# A minibinder on the helix and strand edge of prephenate dehydratase

The binder covered a mixed surface on the prephenate dehydratase domain of Mycobacterium marinum prephenate dehydratase. There, the edge of a β-strand lay beside a helix bearing nonpolar side chains, with charged residues around the rim.

Target sequence: RIAYLGPEGTFTQAALLEIAAAGLVPGHDDGGAQPLPVESTPAALDAVRTGAAEFACVPIENSIDGSLAPTLDSLAIGSPLQVFAETTLDVAFSIVVRPGVGAADVRTLAAFPVAAAQVRQWLTAHLPSVELHPAYSNADAARQVAEGQVDAAVTSPLAAAHWALQSLADGVVDESNARTRFLLIGV

Starting 68-residue minibinder: SRTRRRAARLARLLQRELKKRLREIFPDDPVDVEIIEEPVSDGDRYVGVIRFTVGDTVVDLTFNFRKQ

Predicted structure:
């Protein structure tokens, strides 16, 4: 019912849930929401235009999950849309492992490339020899740890909690003023 | 109010960024992005409008923020 670029556990989902909890979703003042993960930000906005979803939650500024160009292009091209809410998240990552795994045991680490860039100083200081494996999202990185594909991940707190992963470090970001603005879009 | 000011700041952000992006995509077309209605009170909401013009095509984006 509210489309967003998935999978579950992304900062975009966190922003969506925050908007819903604040009572800002039209017609759903009680804070109810059904997140609908889709394959891209343009697909989320297309779902709104076709009626497959009532709303979409999309990033507009300083995205850490991908490029802002798809959002801007989709807003400018196509049938008219409305912006019903906005929120801003301070973006900070968790470095996570399966329970019982220590930093000394970490040989491989999954990260979405943008996230890896935002925590590079921490990685250099604490896991300098780790083999970096790219992930398709922060949520995908956490899933790889949970499924045993890698030893550690850089991910969101939401994704870490979803998979019940152990934190080696929380609140990690090289530039402490990193923020991302999200919009709730509908017809 | 805080909601109106947030809507106004968002409108100016979108105006600036969409104008830059649309000029990159359509370098040979006239491009304009204009706030044609600053967010104003309308019942229990603040409503505003941004208009995008690329060549002969015009699209409006409406802000419709619940008062907080």
């Amino acid at each position: 019912r509210i489309a967003y670029l998935g999978p579950e556990g992304t900062f975009t989902q966190a922003a969506l849930l925050e908007i819903a909890a604040a009572g800002l979703v039209p017609g759903h003042d009680d804070g109810g929401a059904q997140p609908l993960p889709v394959e891209s930000t343009p697909a989320a906005l297309d779902a709104v235009r076709t009626g497959a979803a009532e709303f979409a939650c999309v990033p507009i500024e300083n995205s850490i999950d991908g490029s802002l160009a798809p959002t801007l292009d989709s807003l400018a091209i196509g049938s008219p849309l409305q912006v019903f809410a906005e929120t801003t998240l301070d973006v900070a990552f968790s470095i996570v492992v399966r329970p019982g795994v220590g930093a000394a045991d970490v040989r491989t680490l999954a990260a979405f490339p943008v996230a890896a860039a935002q925590v590079r100083q921490w990685l250099t200081a604490h896991l300098p020899s780790v083999e970096l494996h790219p992930a398709y999202s922060n949520a995908d990185a956490a899933r790889q740890v949970a499924e045993g594909q890698v030893d550690a991940a850089v991910t969101s707190p939401l994704a870490a909690a979803h998979w019940a992963l152990q934190s080696l470090a929380d609140g990690v970001v090289d530039e402490s003023n990193a923020r991302t603005r999200f919009l709730l879009i509908g017809v | 109010s805080r909601t109106r000011r947030r809507a106004a700041r968002l409108a100016r952000l979108l105006q600036r960024e969409l104008k830059k992006r649309l000029r990159e995509i359509f370098p040979d077309d006239p491009v304009d992005v204009e706030i044609i209605e600053e967010p104003v009170s309308d019942g229990d909401r603040y409503v505003g409008v941004i208009r995008f013009t690329v060549g002969d095509t015009v699209v409006d984006l409406t802000f419709n923020f619940r008062k907080q």

Every structure and binding outcome here was predicted by computation, and none was measured.

The binder's first helix lay across target Ile60, Leu72, Ala76 and Leu183, while its fourth strand paired with the target's backbone at Leu81 and Val83. Each mutant was compared with the parent sequence, meaning the best design up to that point.

## L13R/V59K/R66K

L13R/V59K/R66K strengthened predicted binding. Binder Arg13 kept leucine's packing against target Glu61 and added a salt bridge to it, despite lying near the positive target Arg181. Binder Lys59 hydrogen-bonded to the backbone of target Gly78, which valine had only grazed. Binder Lys66 retained arginine's links to target Gly23 and Asp29 and also met Leu24. The gain could not be assigned to one mutation, and all three entered the parent sequence.

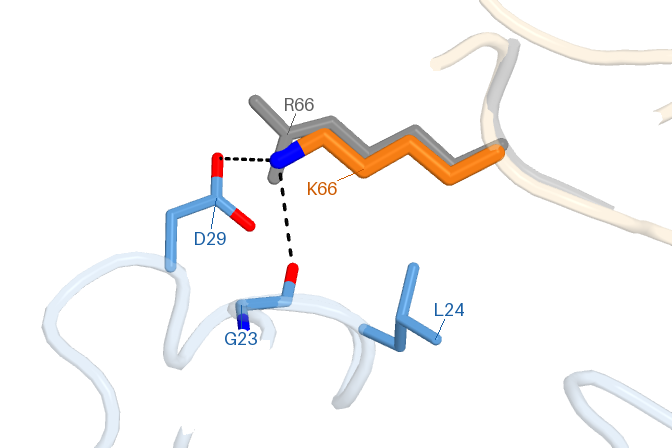
R66K beside target Gly23, Leu24 and Asp29, with the old side chain gray, the new one orange and target residues blue. Each close-up shows one of several predicted models, with close polar atoms joined by dashes; the discussion ignores those that don't recur across predictions.

## L10I

When L10I was applied, the modelled association weakened. Binder Leu10 had rested on target Glu86 and Leu183, whereas isoleucine only brushed Glu86. The binder shifted, and its Arg6 and Arg13 lost their salt bridges. Branching close to the backbone probably fitted this helical position poorly.

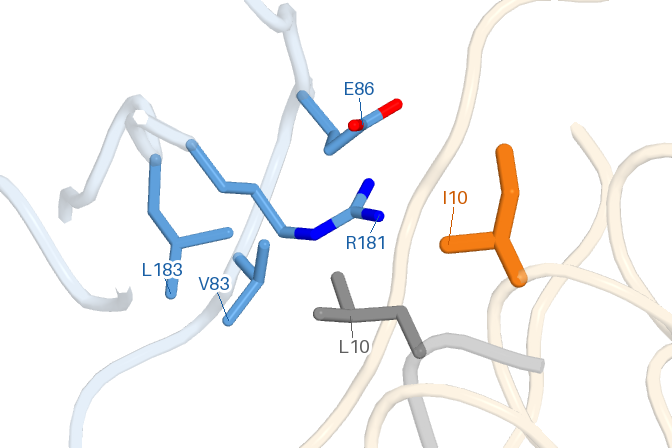
L10I with target Val83, Glu86, Arg181 and Leu183.

## R6Y/E17Y/R21I

For R6Y/E17Y/R21I, the prediction was far poorer binding. In the parent sequence, Arg6 and Arg21 had formed salt bridges with target Glu86 and Asp73, and Glu17 had hydrogen-bonded to target Ser67. Removing both positive charges may have been costly, but the mutant could not be placed reliably, so its contacts remained unknown.

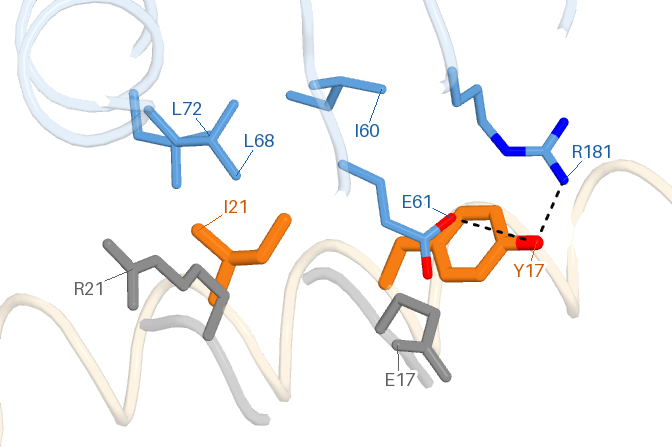
R21I and E17Y near target Ile60, Glu61 and Leu72, with the old binder laid onto the new pose.

## R6A/E17L/L22Y/F52V

R6A/E17L/L22Y/F52V left predicted binding about the same. Binder Ala6 gave up the salt bridge to target Glu86, and binder Leu17 traded contact with target Ser67 for packing on Glu61. Binder Tyr22 added hydrogen bonds to the target backbone at Leu72, Asp73 and Ala76, while binder Val52 still reached Ala76. Gains and losses may have cancelled, and nothing was retained.

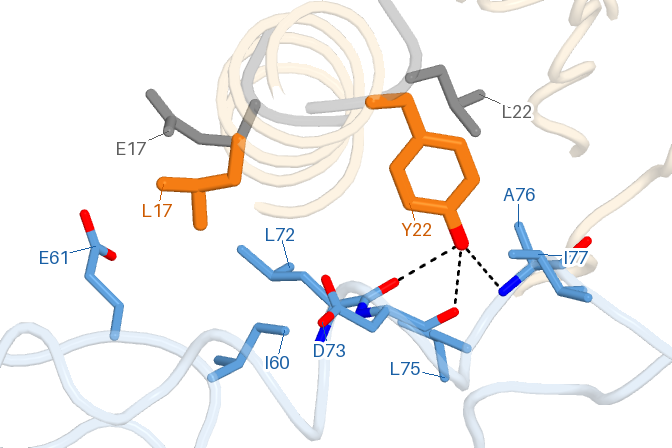
L22Y and E17L with target Glu61, Leu72, Asp73 and Ala76.

## K59N/F65W/Q68D

With K59N/F65W/Q68D in place, binding was expected to weaken. Binder Asn59 and Trp65 added hydrogen bonds to the target backbone, but Trp65 lost phenylalanine's contact with target Ala85. Binder Asp68 let go of target Leu24, and binder Lys66 lost its links to target Gly23 and Asp29, suggesting that the end of the strand had loosened.

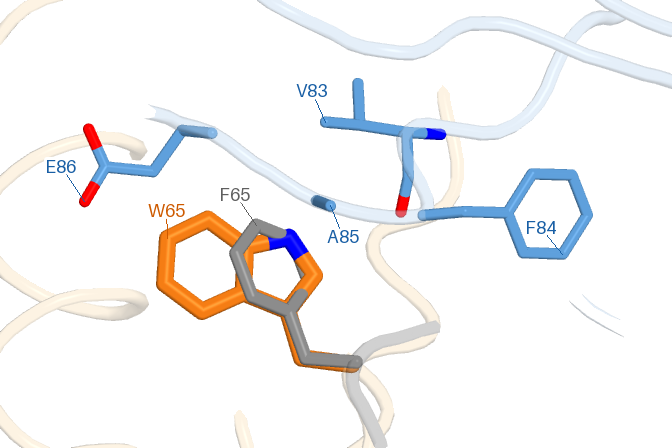
F65W against target Val83, Phe84, Ala85 and Glu86.

## L22F

The computed consequence of L22F was worse binding. Binder Leu22 had touched target Ala76, whereas the ring met Leu72 in a shifted pose. The salt bridge from binder Arg6 to target Glu86 broke, as did that from binder Arg13 to target Glu61. Bulk alone was an uncertain explanation, since tyrosine had been tolerated here alongside other mutations.

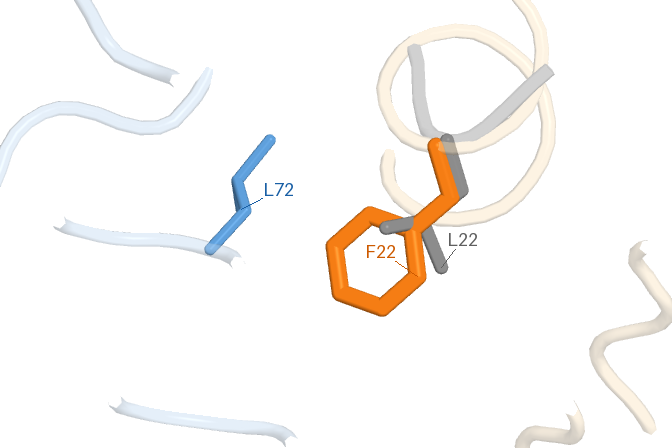
L22F beside target Leu72, with the old binder laid onto the new pose.

## R6A/R13L/L18F/E37Q

R6A/R13L/L18F/E37Q made little difference to predicted affinity. Binder positions 6 and 13 lost their salt bridges, while binder Phe18 extended leucine's contact with target Leu72 to Leu75 and Ala76. Binder position 37 stayed off the interface. Broader packing may have offset the lost charge pairs, and the parent sequence stood.

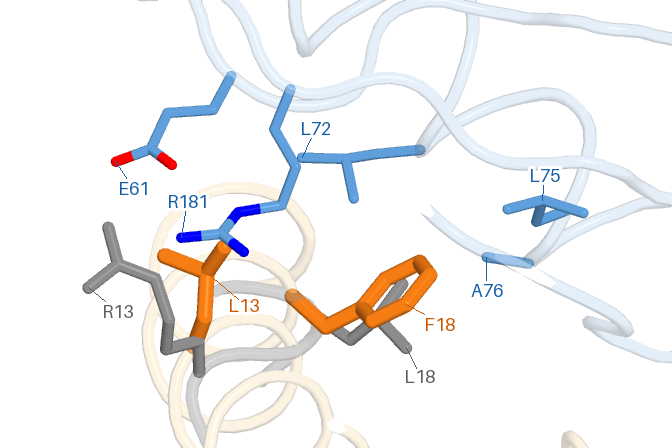
L18F and R13L with target Glu61, Leu72, Leu75, Ala76 and Arg181.

## E17M

When E17M was introduced, modelled binding strengthened. Binder Met17 gave up glutamate's hydrogen bond to target Ser67 but packed against target Glu61 as well as Ser67 and Leu72. A flexible, uncharged chain plausibly suited a site between a leucine and an acid better than a carboxylate did. The mutation was carried forward.

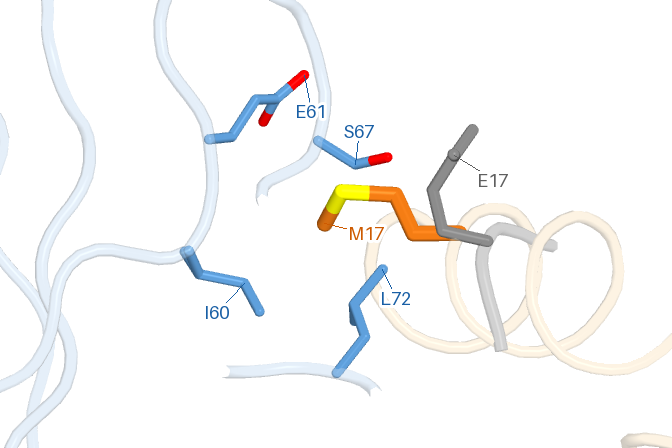
E17M among target Ile60, Glu61, Ser67 and Leu72.

## A11L/M17L/V40E

In the case of A11L/M17L/V40E, predicted binding held. Binder Leu17 kept only target Leu72 among methionine's partners, and binder positions 11 and 40 made no lasting target contact before or after. Another nonpolar residue thus seemed adequate at position 17, though the mutant was not adopted.

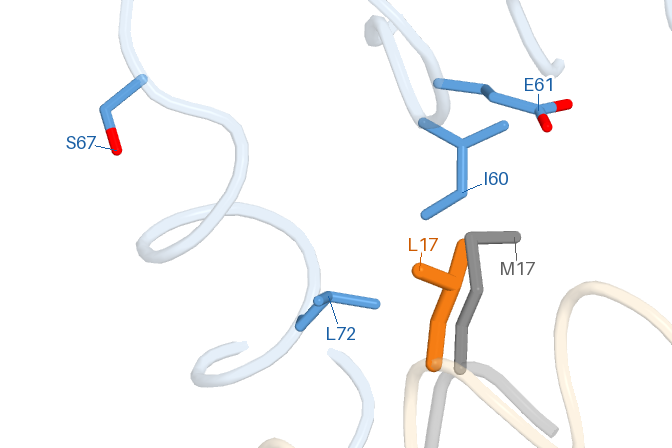
M17L among target Ile60, Glu61, Ser67 and Leu72.

## R13L/L18F/F52M/K59V

R13L/L18F/F52M/K59V left computed binding essentially unchanged. Binder Leu13 lost the salt bridge to target Glu61, and binder Val59 the hydrogen bond to target Gly78. Binder Phe18, Met52 and Val59 all lay against target Ala76, so nonpolar contact may have compensated. The parent sequence was kept.

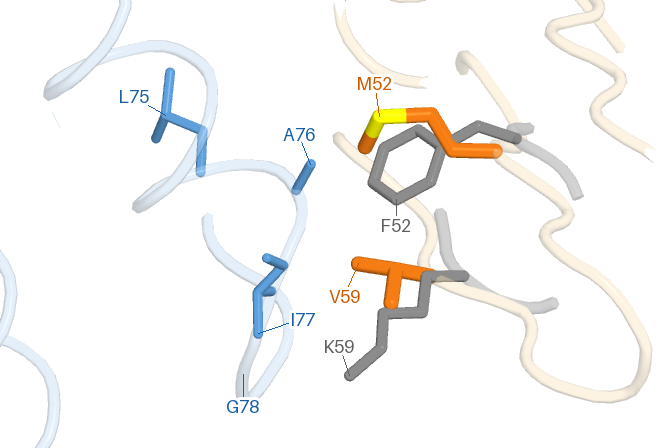
K59V and F52M with target Leu75, Ala76, Ile77 and Gly78.

## R13L

With R13L alone, binding was expected to persist at about the same level. Binder Leu13 scarcely reached target Glu61 or Arg181, both of which arginine had engaged. Arginine's attraction to the first may have been offset by repulsion from the second. Arg13 stayed in the parent sequence.

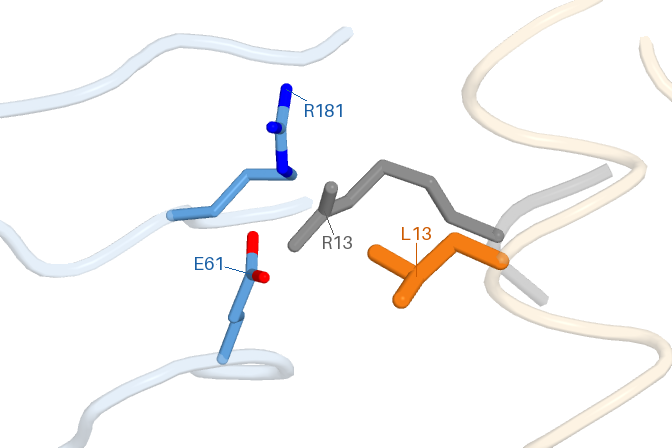
R13L beside target Glu61 and Arg181.

## L18F

For L18F by itself, modelled binding held steady. The ring again spread from target Leu72 to Leu75 and Ala76, while binder Arg13 stopped packing against target Arg181. The wider contact brought no clear benefit, and the mutant was set aside.

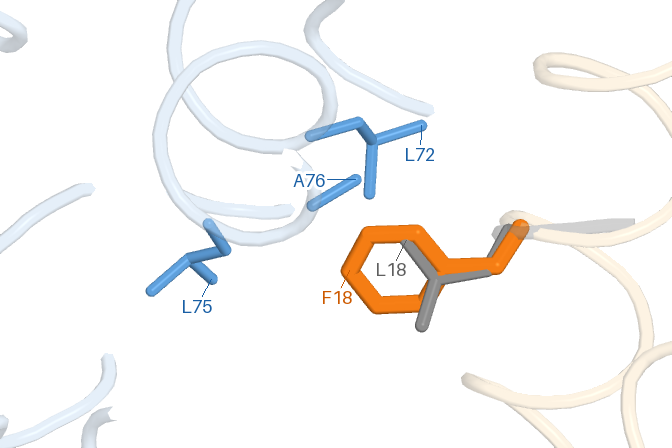
L18F against target Leu72, Leu75 and Ala76.

## L18F/I25L/E37Q/F63V

L18F/I25L/E37Q/F63V improved predicted binding. Binder Phe18 covered target Leu72, Leu75 and Ala76, and binder Lys59 gained a hydrogen bond to the Leu75 backbone. Binder Leu25 only skimmed target Asp73 and Ile77, binder Gln37 remained out of contact, and binder Val63 largely withdrew from target Val83. Since L18F alone had been neutral, the contacts did not readily explain the gain. All four mutations joined the parent sequence.

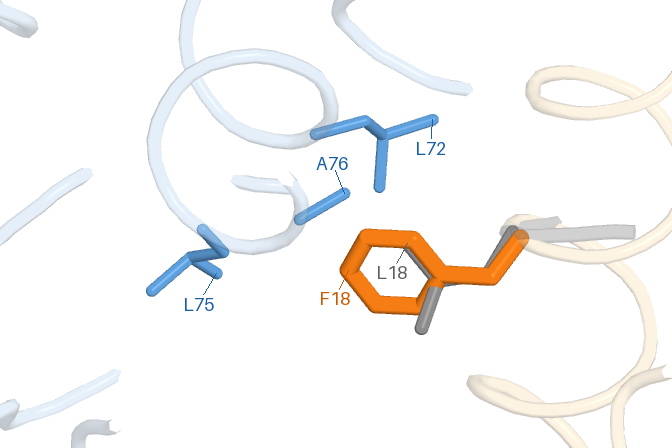
L18F with target Leu72, Leu75 and Ala76.

## R6H/L10E/L25K

Once R6H/L10E/L25K was applied, computed binding weakened. Binder His6 replaced the salt bridge to target Glu86 with a hydrogen bond. Binder Glu10 left target Leu183 and paired with Arg181, but lay near the like-charged Glu86. Binder Lys25 formed a salt bridge with target Asp73. The new charge pairs apparently failed to repay the losses, which included binder Met17's packing on target Leu72.

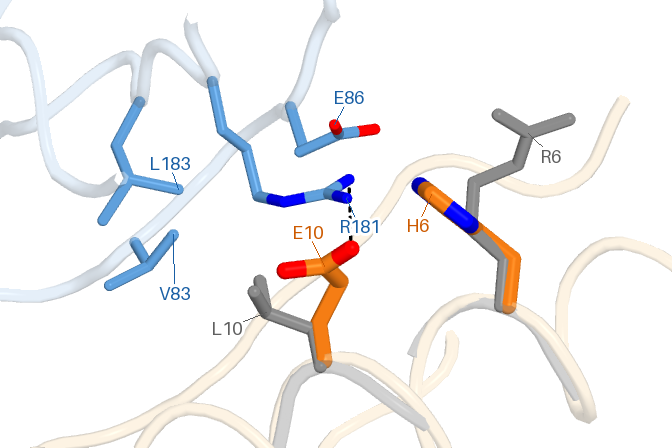
L10E and R6H with target Val83, Glu86, Arg181 and Leu183.

## K59V

The predicted effect of K59V on binding was negligible. Binder Val59 lost lysine's hydrogen bonds to the target backbone at Leu75, Ala76 and Gly78, but also removed a positive charge near target Arg49. These effects may have balanced, and the parent sequence kept its lysine.

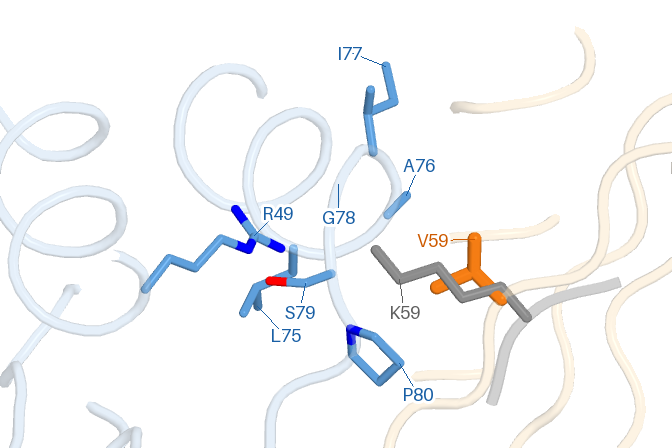
K59V near target Arg49, Leu75, Ala76 and Gly78.

## F18W

F18W weakened modelled binding. Binder Trp18 kept phenylalanine's packing partners and added a hydrogen bond to the backbone of target Leu72, while binder Lys59 exchanged one backbone partner for another. The contacts offered no clear cause, although the indole may have been too large for a site that accepted leucine and phenylalanine.

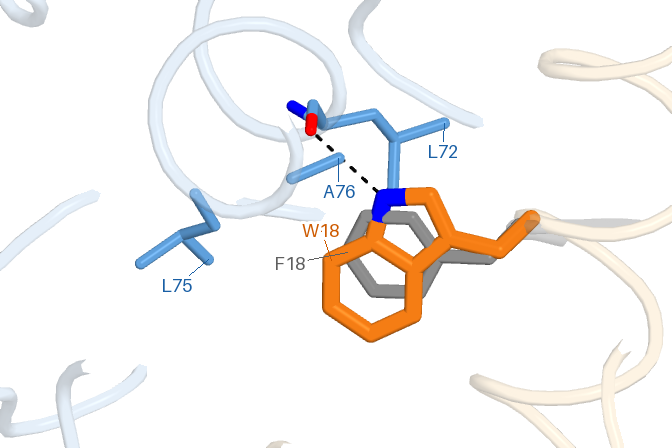
F18W against target Leu72, Leu75 and Ala76.

## R6P/A11M/R13L/M17F

When R6P/A11M/R13L/M17F was made, binding was predicted to remain much the same. Binder Pro6 and Leu13 gave up salt bridges, and binder Met11 lay clear of the target. Binder Phe17 preserved methionine's packing on target Ile60, Glu61 and Leu72, which perhaps mattered more than the charges. The mutant was not retained.

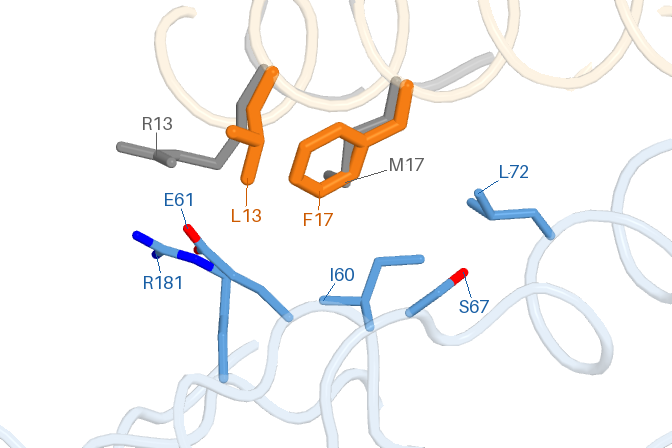
M17F and R13L with target Ile60, Glu61, Ser67, Leu72 and Arg181.

## The resulting design

The best design was the L18F/I25L/E37Q/F63V mutant, which also inherited L13R/V59K/R66K and E17M. Its interface was modelled with confidence, and its predicted binding was far better than that of the starting design.

Final sequence: SRTRRRAARLARRLQRMFKKRLRELFPDDPVDVEIIQEPVSDGDRYVGVIRFTVGDTVKDLTVNFKKQ

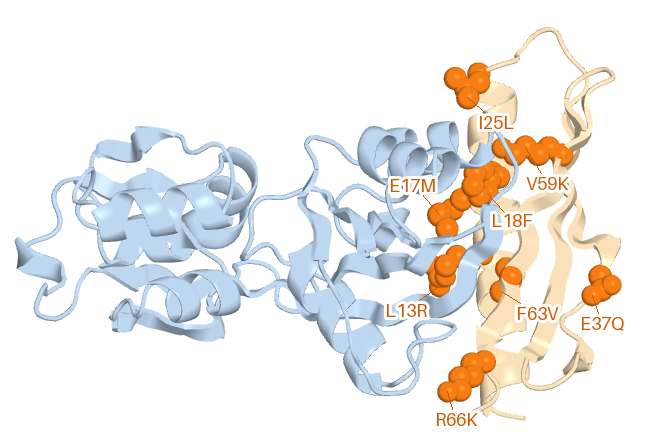
The whole final complex, with the target pale blue, the binder pale orange and side chains that differ from the start as orange spheres.

## What the target asked of a binder

The predictions favored a nonpolar helix face beside a paired strand. On the binder's helix, Leu10 and Leu14 covered target Leu183 and Ile60. Binder position 17 did better with methionine than glutamate, and accepted leucine or phenylalanine in combined mutants. Binder position 18 suited leucine or phenylalanine against target Leu72. On the strand, binder Thr62 and Asn64 made backbone hydrogen bonds with target Val83, and binder Phe65 lay across target residues 83 to 86.

At the rim, binder Arg6, Arg13, Arg21 and Lys66 met target Glu86, Glu61, Asp73 and Asp29, respectively. The first two bridges appeared dispensable, as did the hydrogen bonds of binder Lys59, while the other two bridges were never removed in isolation.

The predictions disfavored binder Ile10, Trp18 and Phe22 as single mutations. They also went against combinations that put an acid at binder position 10, removed its Arg6 and Arg21 together, or paired Trp65 with Asp68 at its tail. Overall, they favored nonpolar side chains of the right size and shape at the center, and an added hydrogen bond or salt bridge was no assurance of improvement.